The surface of the Paenibacillus Panacea domain-containing protein covered by this nanobody was made of a loop rich in aromatic residues, neighbouring helices, and strands bearing an exposed tryptophan and arginine. Every structure and binding outcome described here was computed, and none was measured.

Target sequence: MRKADSVLLYFLKRRSLSRTEIMKYLYYYEYIHYKHTKRKGTELVFVRWDYGPFEATVYDSLQEYVDSGFLVTNEYINGYGRWACRYTGTCDVDHNLDETEKEVADYVLHEFSTKSFQEMLDLVYSTPPMLKVLEAEEENEGKLLGEVLPMTQTNGTFKRTKAGERGCNQAPCRQRQAPRLRSRVHGSYN

Starting nanobody: QVQLQESGGGTVQPGGSLKLSCSAAPERISLFNVAGWFRQAPGQEREFVAGIATFSTGAYYADSVKGRFTISRDNAMNAVYLQMNSVKAEDTAVYYCAADHSDDLSPSPEDFRYWGQGTQVTVSS

Here is the predicted structure of the unmutated complex.
């Protein structure tokens, strides 16, 4: 099992996510892990795509684990009246992650659990690897699809969130408004 | 840049059958979350025909084609198909394959970023 698959299953045991949400979670994990350790956390290499960071092998993993029963899918009509699909993990893989990997994964879960979808997009698009490519896109006058997102542009140091200041404790994450209007921002998310 | 390509268009008699194919080669069609078929007759807006989730069995149809048309996918052949049965004169149009990376499996045209160039289907006696 790849490290990326262990992180994927760790997330999906705790949150039911769509394919594009999974991409954001895994990208942000890689960003935070690199920020904390100055090393890559997984085998994933993210590229710029239409909806932000993208890694094609994640889709192969999703299919493999659905076929093996480690994941289940649920199709539903979302709050905009549109069909959507989410993945849910059926097994615990906590033993596959070390303490640092769990801390990074838990940070990502916490950050996104307190955020609207638009706020999650803003966080992802404001990361230094994304900003580097977005800057180059302005000179190119178009998206640089397939361009590798350079984790080496990551700066600063990850700090563990203290108890009582965590996003879930500051706001009722499970009670965030379902009818909140989605808006698109820069980066062509649809 | 990804380019979708349709094939299988042509002339068919009313009540006949035709099968359209869509490929994203060299890309895998399964890398998109949704694929679908749209059609446009001269002087009309492009309309939804059928859509499919590329990673599940979910299929969606316009009311005008339910029971007559079937959308399917074959990951091994790297293709999405539209089987058109019991065709009618009003099915005459240019048929477009479309795909997108959106989580929305909705049939709306604005949800699709990648389009083929179209293949003509003509139903005539």
């Amino acid at each position: 099992m790849r490290k990326a698959d262990s992180v994927l299953l760790y997330f999906l045991k705790r949150r039911s996510l769509s394919r594009t949400e999974i991409m954001k979670y895994l990208y942000y994990y890689e960003y935070i892990h690199y920020k904390h350790t100055k090393r890559k956390g997984t085998e994933l290499v993210f590229v710029r795509w239409d909806y932000g960071p993208f890694e094609a092998t994640v889709y192969d993993s999703l299919q493999e684990y659905v076929d093996s029963g480690f994941l289940v899918t649920n199709e539903y009509i979302n709050g905009y009246g549109r069909w959507a699909c989410r993945y849910t993990g059926t097994c615990d893989v906590d033993h596959n992650l070390d303490e640092t990997e769990k801390e990074v994964a838990d940070y990502v879960l916490h950050e996104f659990s307190t955020k609207s979808f638009q706020e999650m997009l803003d966080l992802v698009y404001s990361t230094p690897p994304m900003l580097k490519v977005l800057e180059a896109e302005e000179e190119n006058e178009g998206k640089l699809l397939g361009e590798v997102l350079p984790m080496t542009q990551t700066n600063g140091t990850f700090k563990r969130t203290k108890a009582g200041e965590r996003g879930c404790n500051q706001a009722p994450c499970r009670q965030r408004q379902a009818p909140r209007l989605r808006s698109r921002v820069h980066g062509s998310y649809n | 840049q990804v380019q979708l390509q349709e094939s299988g268009g042509g002339t068919v008699q009313p009540g006949g059958s035709l099968k359209l194919s869509c490929s994203a080669a060299p890309e895998r069609i399964s890398l998109f979350n949704v694929a679908g078929w749209f059609r446009q007759a001269p002087g009309q807006e492009r309309e939804f025909v059928a859509g499919i989730a590329t990673f599940s069995t979910g299929a969606y149809y316009a009311d005008s084609v339910k029971g007559r048309f079937t959308i399917s996918r074959d990951n091994a052949m790297n293709a999405v198909y539209l089987q058109m049965n019991s065709v009618k004169a009003e099915d005459t149009a240019v048929y477009y394959c479309a795909a997108d990376h959106s989580d929305d499996l909705s049939p709306s045209p604005e949800d699709f970023r990648y389009w083929g160039q179209g293949t003509q289907v003509t139903v005539s006696s």

Residues are numbered sequentially along each chain, with no antibody scheme. At the start, the binder's CDR1 met target helix residues R19, Y59 and D60, while CDR2 lay against R19 and strand residues C85 and Y87. CDR3 reached from the target's W49, D50 and Y51 loop past S18 and T20 to N78, R82 and W83. Each trial altered the incumbent, the best design so far, and replacements always refer to the binder.

The first trial was R113D in CDR3. The arginine had rested against target D50 and Y51, hydrogen bonding to Y51, but also lay near the like charge of target K143. The variant was predicted to bind worse. It could not be placed reliably on the target, so one can only suggest that, in this background, losing the arginine's contacts outweighed any relief from repulsion.

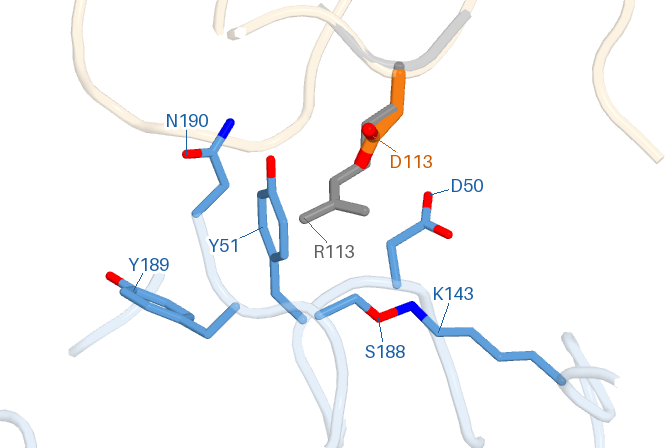
R113D laid onto the earlier design's pose near target D50, Y51 and K143, with the old side chain gray, the new one orange and target residues blue. The close-ups each come from a single predicted structure, whose polar contacts are dashed; the discussion ignores those that don't recur across predictions.

Trial 2 made D103E in CDR3, where the aspartate had nestled against target S18 and T20, hydrogen bonding to both and to the T20 backbone. The predicted effect was strongly negative. No dependable binding geometry emerged. Glutamate keeps the charge but adds a methylene, which probably carried the carboxylate beyond its best position.

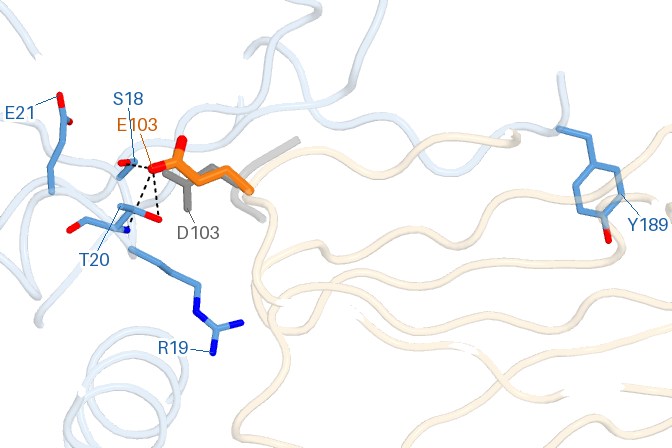
D103E with target S18, R19, T20 and E21.

Trial 3 combined S102G, S108D and R113D in CDR3. S102 had leaned on target Y51, S108 had no consistent partner, and R113 had engaged target D50 and Y51. Predicted binding was much stronger, and this design became the incumbent. G102 and D113 only grazed Y51, and D108 still had no partner. The binder shifted, giving up some contact with the target's aromatic loop while bringing A53 against target W83 and C85, and F55 against target T73. Glycine's flexibility or the more negative charge may have helped, but no single replacement can take credit. Since R113D alone had ranked worse, its companions evidently mattered.

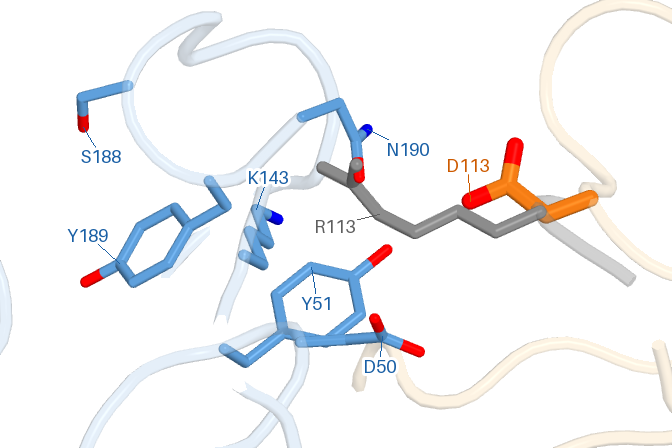
R113D with target D50, Y51 and K143.

Trial 4 introduced A53P in CDR2, at the alanine touching target W83 and C85. It was predicted to be tolerated, with no real change, and the incumbent stayed. Proline kept W83 but lost C85. As the binder moved, its S56 gained a hydrogen bond to target E75 and its S30 backbone lost one to target R19, so gains and losses may have cancelled.

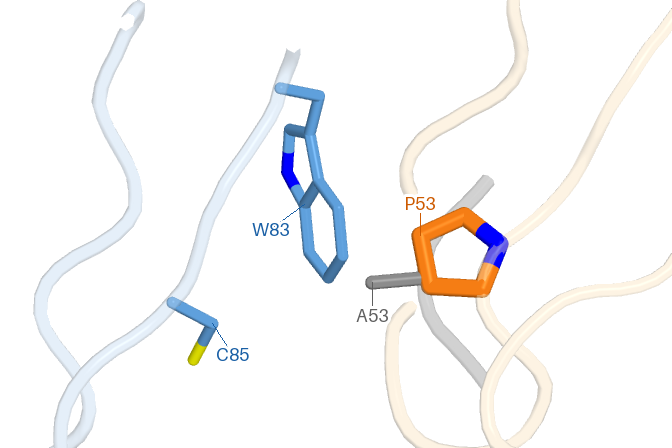
A53P with target W83 and C85.

In trial 5, F55T replaced the CDR2 phenylalanine that lay across target R19, T73, C85 and Y87. This was predicted to be severely damaging. The variant's position on the target was uncertain. A short, branched threonine probably could not cover a patch lined by an aromatic ring, a cysteine and the hydrocarbon stem of an arginine.

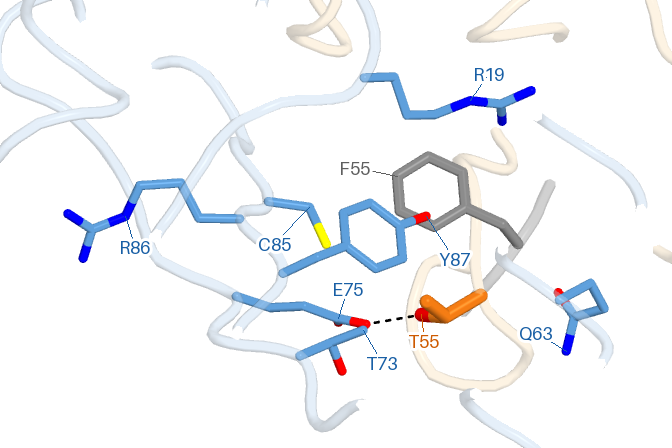
F55T with target R19, T73, C85 and Y87.

Trial 6 tested D111N, at a CDR3 aspartate that formed a salt bridge with target R82. The design ranked worse. Asparagine still hydrogen bonded to R82, but the binder shifted and its D113 sat near the like charge of target D50. Because the two side chains are so similar in shape, the charge was probably what mattered.

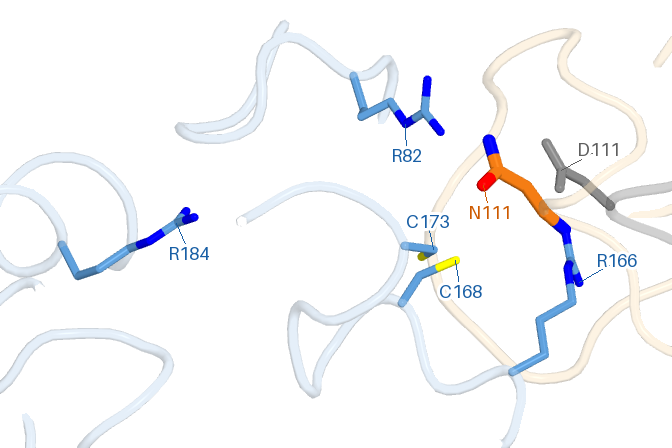
D111N with target R82, R166 and R184.

Trial 7 brought together D100N, L105N and D111S in CDR3. D100 had hydrogen bonded to target Y51, L105 had rested on target W83 and paired with its backbone, and D111 had bridged to target R82. Predicted binding was far weaker. No trustworthy complex was obtained. Removing acidic groups and a hydrophobic cover for the tryptophan could each have hurt, though their shares cannot be separated.

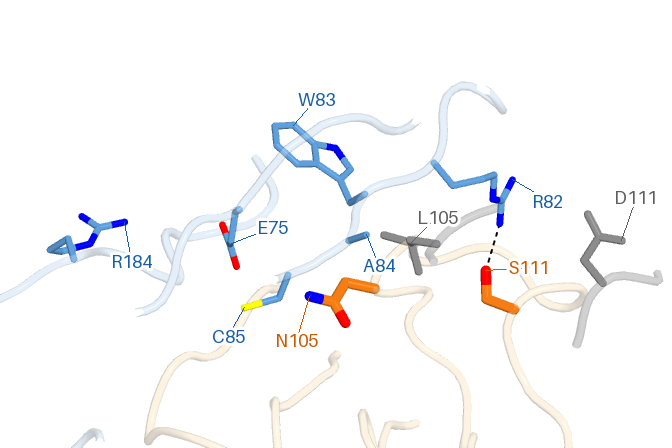
L105N and D111S with target R82, W83 and A84.

F55Q, D111A and Y114L made up trial 8. F55 had covered the target patch around R19 and Y87, D111 had paired with target R82, and Y114 in CDR3 had hydrogen bonded to target D50. The variant was predicted to bind much worse. Its placement was unresolved, but positions 55 and 111 had each proved sensitive alone, and leucine lacks the hydroxyl that tyrosine could offer D50.

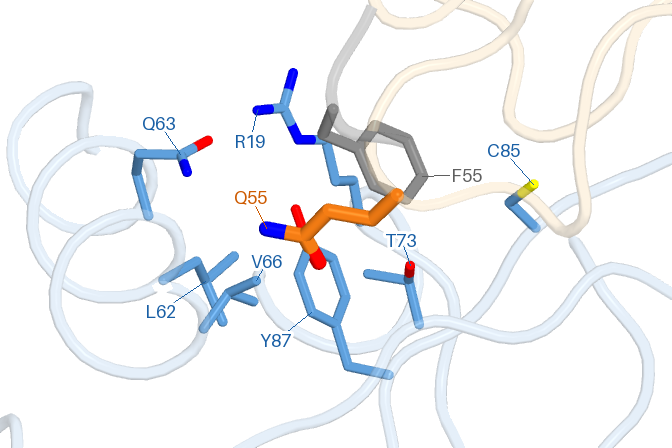
F55Q laid onto the earlier design's pose near target R19, T73, C85 and Y87.

Trial 9 applied V34R, I52G and Y114S. V34 in CDR1 had no regular target contact, I52 in CDR2 only brushed target W83, and Y114 bonded to target D50. The predicted effect was negative. R34 landed near target R182, G52 remained marginal, and S114 no longer reached the target. Charge repulsion and the missing hydrogen bond were both plausible costs.

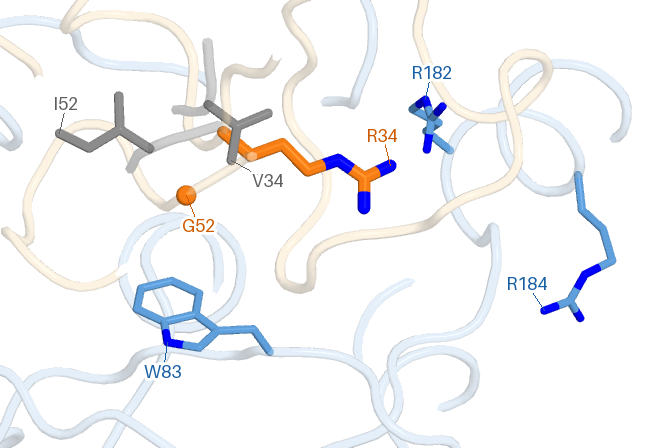
V34R and I52G with target W83, R182 and R184.

Trial 10 placed G58K in CDR2, where glycine had made only glancing contact with target E75 and W83. The design ranked far worse. Lysine lay against both residues, yet formed no salt bridge with E75, and binder A53, F55 and S56 lost contacts with target C85 or T73. Despite new polar contacts elsewhere, the added bulk may have unseated CDR2, or the turn may have needed glycine's flexibility.

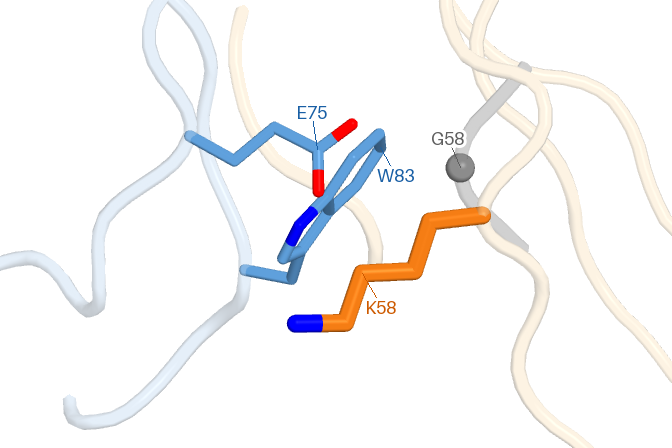
G58K with target E75 and W83.

Trial 11 changed CDR3 with G102D, D111N and F112Y. G102 had skimmed target Y51, D111 had held target R82, and F112 had no lasting target contact. Together they were predicted to be highly damaging. The modelled arrangement was unreliable. D111N had been unfavorable alone, and the larger drop here suggested a further cost from one or both companions.

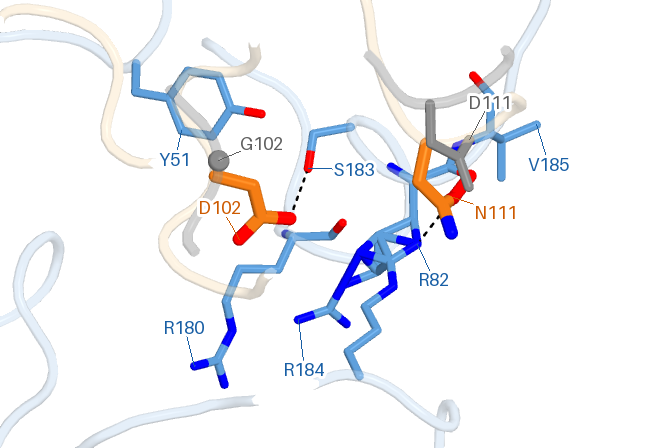
D111N and G102D with target Y51, R82 and R184.

Trial 12 consisted of N33G, S56D and Y60L. N33 in CDR1 had hydrogen bonded to target R19 and Y59. In CDR2, S56 had bonded to target T73 and touched C85, while Y60 lay on target W83. Predicted binding became much weaker. No clear docking was found. Possible causes included the lost asparagine bonds, an acid placed near target E75, and the loss of an aromatic partner for W83.

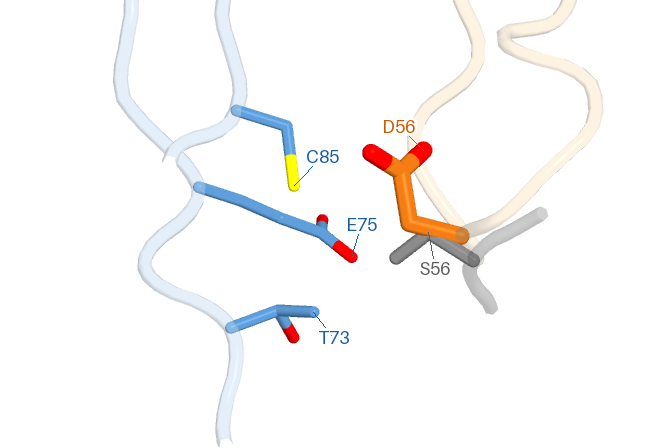
S56D with target T73, E75 and C85.

With A53F, trial 13 returned to the alanine against target W83 and C85. The replacement was predicted to be highly advantageous and was carried into the new incumbent. Phenylalanine kept both contacts and extended over target E75 and A84. Binder S56 and the T57 backbone gained hydrogen bonds to E75, although contacts with T73 and C85 from binder F55 and S56, respectively, were lost. The ring probably filled space along the strands that alanine and proline had left open.

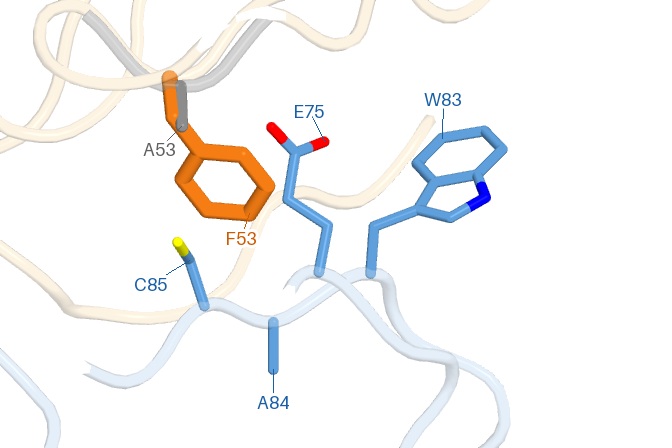
A53F with target E75, W83, A84 and C85.

Trial 14 joined L31E, F53Y and T54S. L31 in CDR1 had lightly touched target F54, A56 and Y59, F53 had covered target E75, W83, A84 and C85, and T54 in CDR2 had grazed target R19. The predicted effect was sharply negative. The complex could not be modelled with confidence. A hydroxyl in a snug site or a charge beside nonpolar residues might have been responsible, but neither was tested alone.

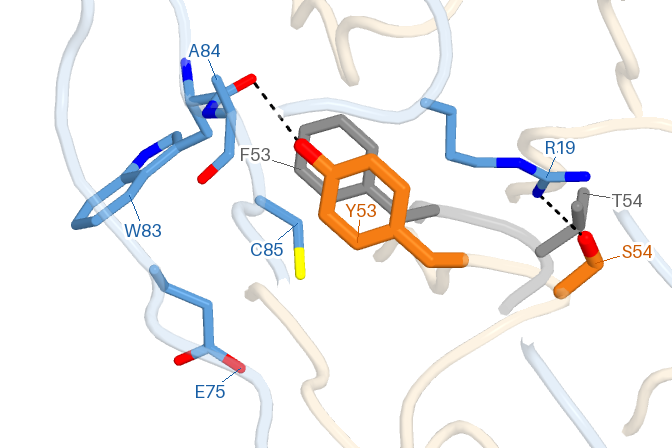
F53Y and T54S with target R19, E75, W83 and C85.

Trial 15 used L31F, F55P and D104S. L31 had been at the edge of target F54, A56 and Y59, F55 had lain on target R19, C85 and Y87, and D104 in CDR3 had bonded to target N78 and touched R82. This design was predicted to bind far worse. F31 settled on F54 and A56, P55 moved toward target L62 and Q63 while keeping Y87, and S104 bonded to R82 instead of N78. Binder F53 and S56 also lost packing against target E75. The new contacts apparently did not repay the disturbance of CDR2 or the loss of an acid beside R82.

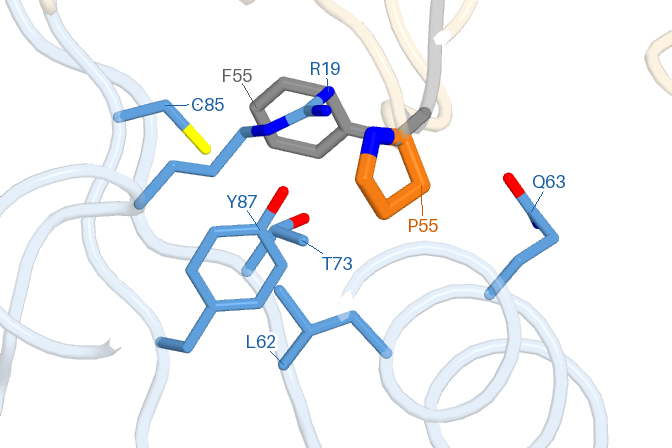
F55P with target R19, L62, Q63, C85 and Y87.

Trial 16 made D103E in the current incumbent, where the aspartate still engaged target S18, T20 and the T20 backbone. Again the variant ranked far worse. Glutamate kept hydrogen bonds to S18 and T20 and reached target F117, but lost the backbone bond and the close fit against S18. This supported the inference that the site suited the shorter acid.

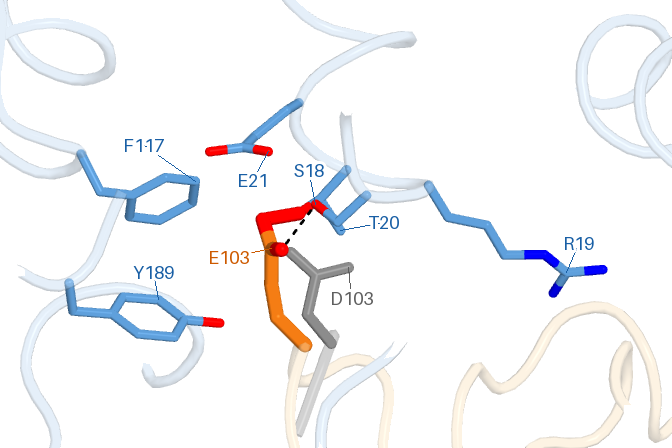
D103E with target S18, T20 and F117.

Trial 17 comprised L31V, G102H and D113Y. L31 and G102 had only faint contacts, near target F54 and Y51 respectively. D113, though close to target D50, formed a salt bridge with target R176 in this incumbent. Much weaker binding was predicted. H102 hydrogen bonded to R176, while V31 and Y113 hardly engaged the target. The binder shifted, loosening S56 from target T73 and E75. That movement and the lost D113 bridge may have contributed, even though binder D111 now paired with R176.

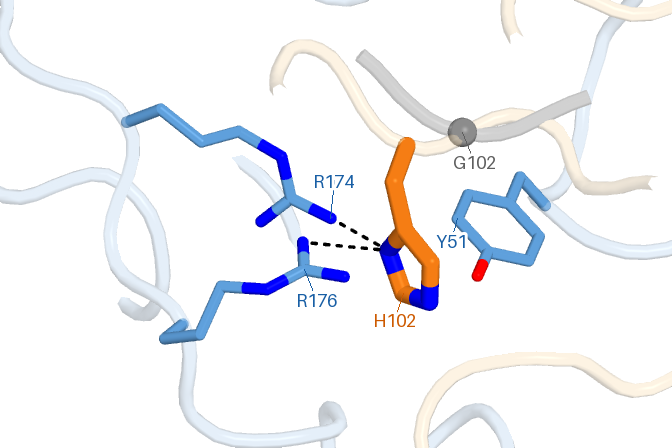
G102H with target Y51, R174 and R176.

Trial 18 made F55M, H101M and L105W. F55 had covered target R19, C85 and Y87, H101 in CDR3 had bonded to target W49 and lain along its loop, and L105 had rested on target W83. The combination was predicted to be tolerated, ranking about level with the incumbent, which was retained. M55 touched target Y59, L62, Q63 and Y87, M101 met target F54, and W105 preserved both packing and backbone pairing with W83. In the shifted complex, binder N33 and D100 lost hydrogen bonds, while the binder's L31 and F32 backbones bonded to target R19. Large nonpolar side chains seemed able to support an alternative fit.

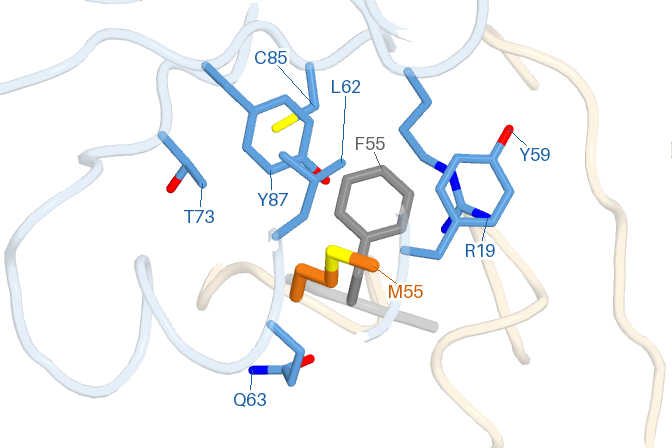
F55M with target Y59, L62, Q63 and Y87.

The best design overall came from trial 13 and carried A53F, S102G, S108D and R113D. It was predicted to bind far better than the starting nanobody, with a confidently modelled interface.

Final nanobody: QVQLQESGGGTVQPGGSLKLSCSAAPERISLFNVAGWFRQAPGQEREFVAGIFTFSTGAYYADSVKGRFTISRDNAMNAVYLQMNSVKAEDTAVYYCAADHGDDLSPDPEDFDYWGQGTQVTVSS

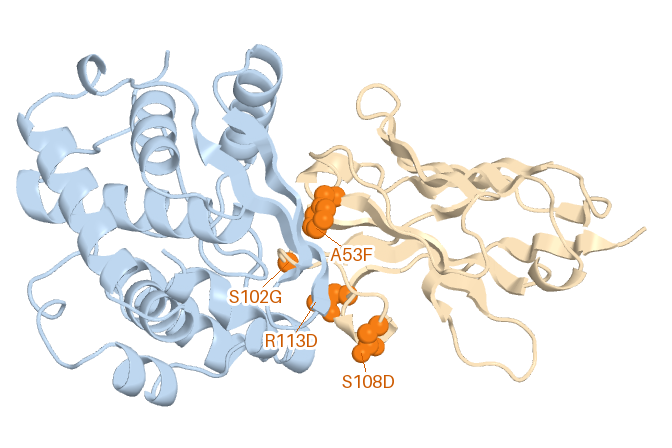
The whole final complex, with the target pale blue, the binder pale orange and side chains that differ from the start as orange spheres.

Against this target, the predictions favored hydrophobic cover for the strands. That meant phenylalanine at binder position 53 over target W83, A84 and C85, a sizeable nonpolar residue at 55 beside target Y87, and another at 105 against W83. They also favored precisely placed acids: aspartate at 103 for target S18 and T20, and a negative charge at 111 for target R82. Aspartate at 113 paired with target R176, but was favored only in a design that also carried G102 and D108.

Supporting polar contacts ran from binder N33 to target R19 and Y59, from S56 to T73 and E75, from H101 to W49, from D104 to N78 and from Y114 to D50, though these positions were changed only in combinations. The clearest things to avoid, according to the predictions, were a longer acid at 103, a neutral residue at 111, a small polar residue at 55 and a bulky lysine in place of glycine at 58.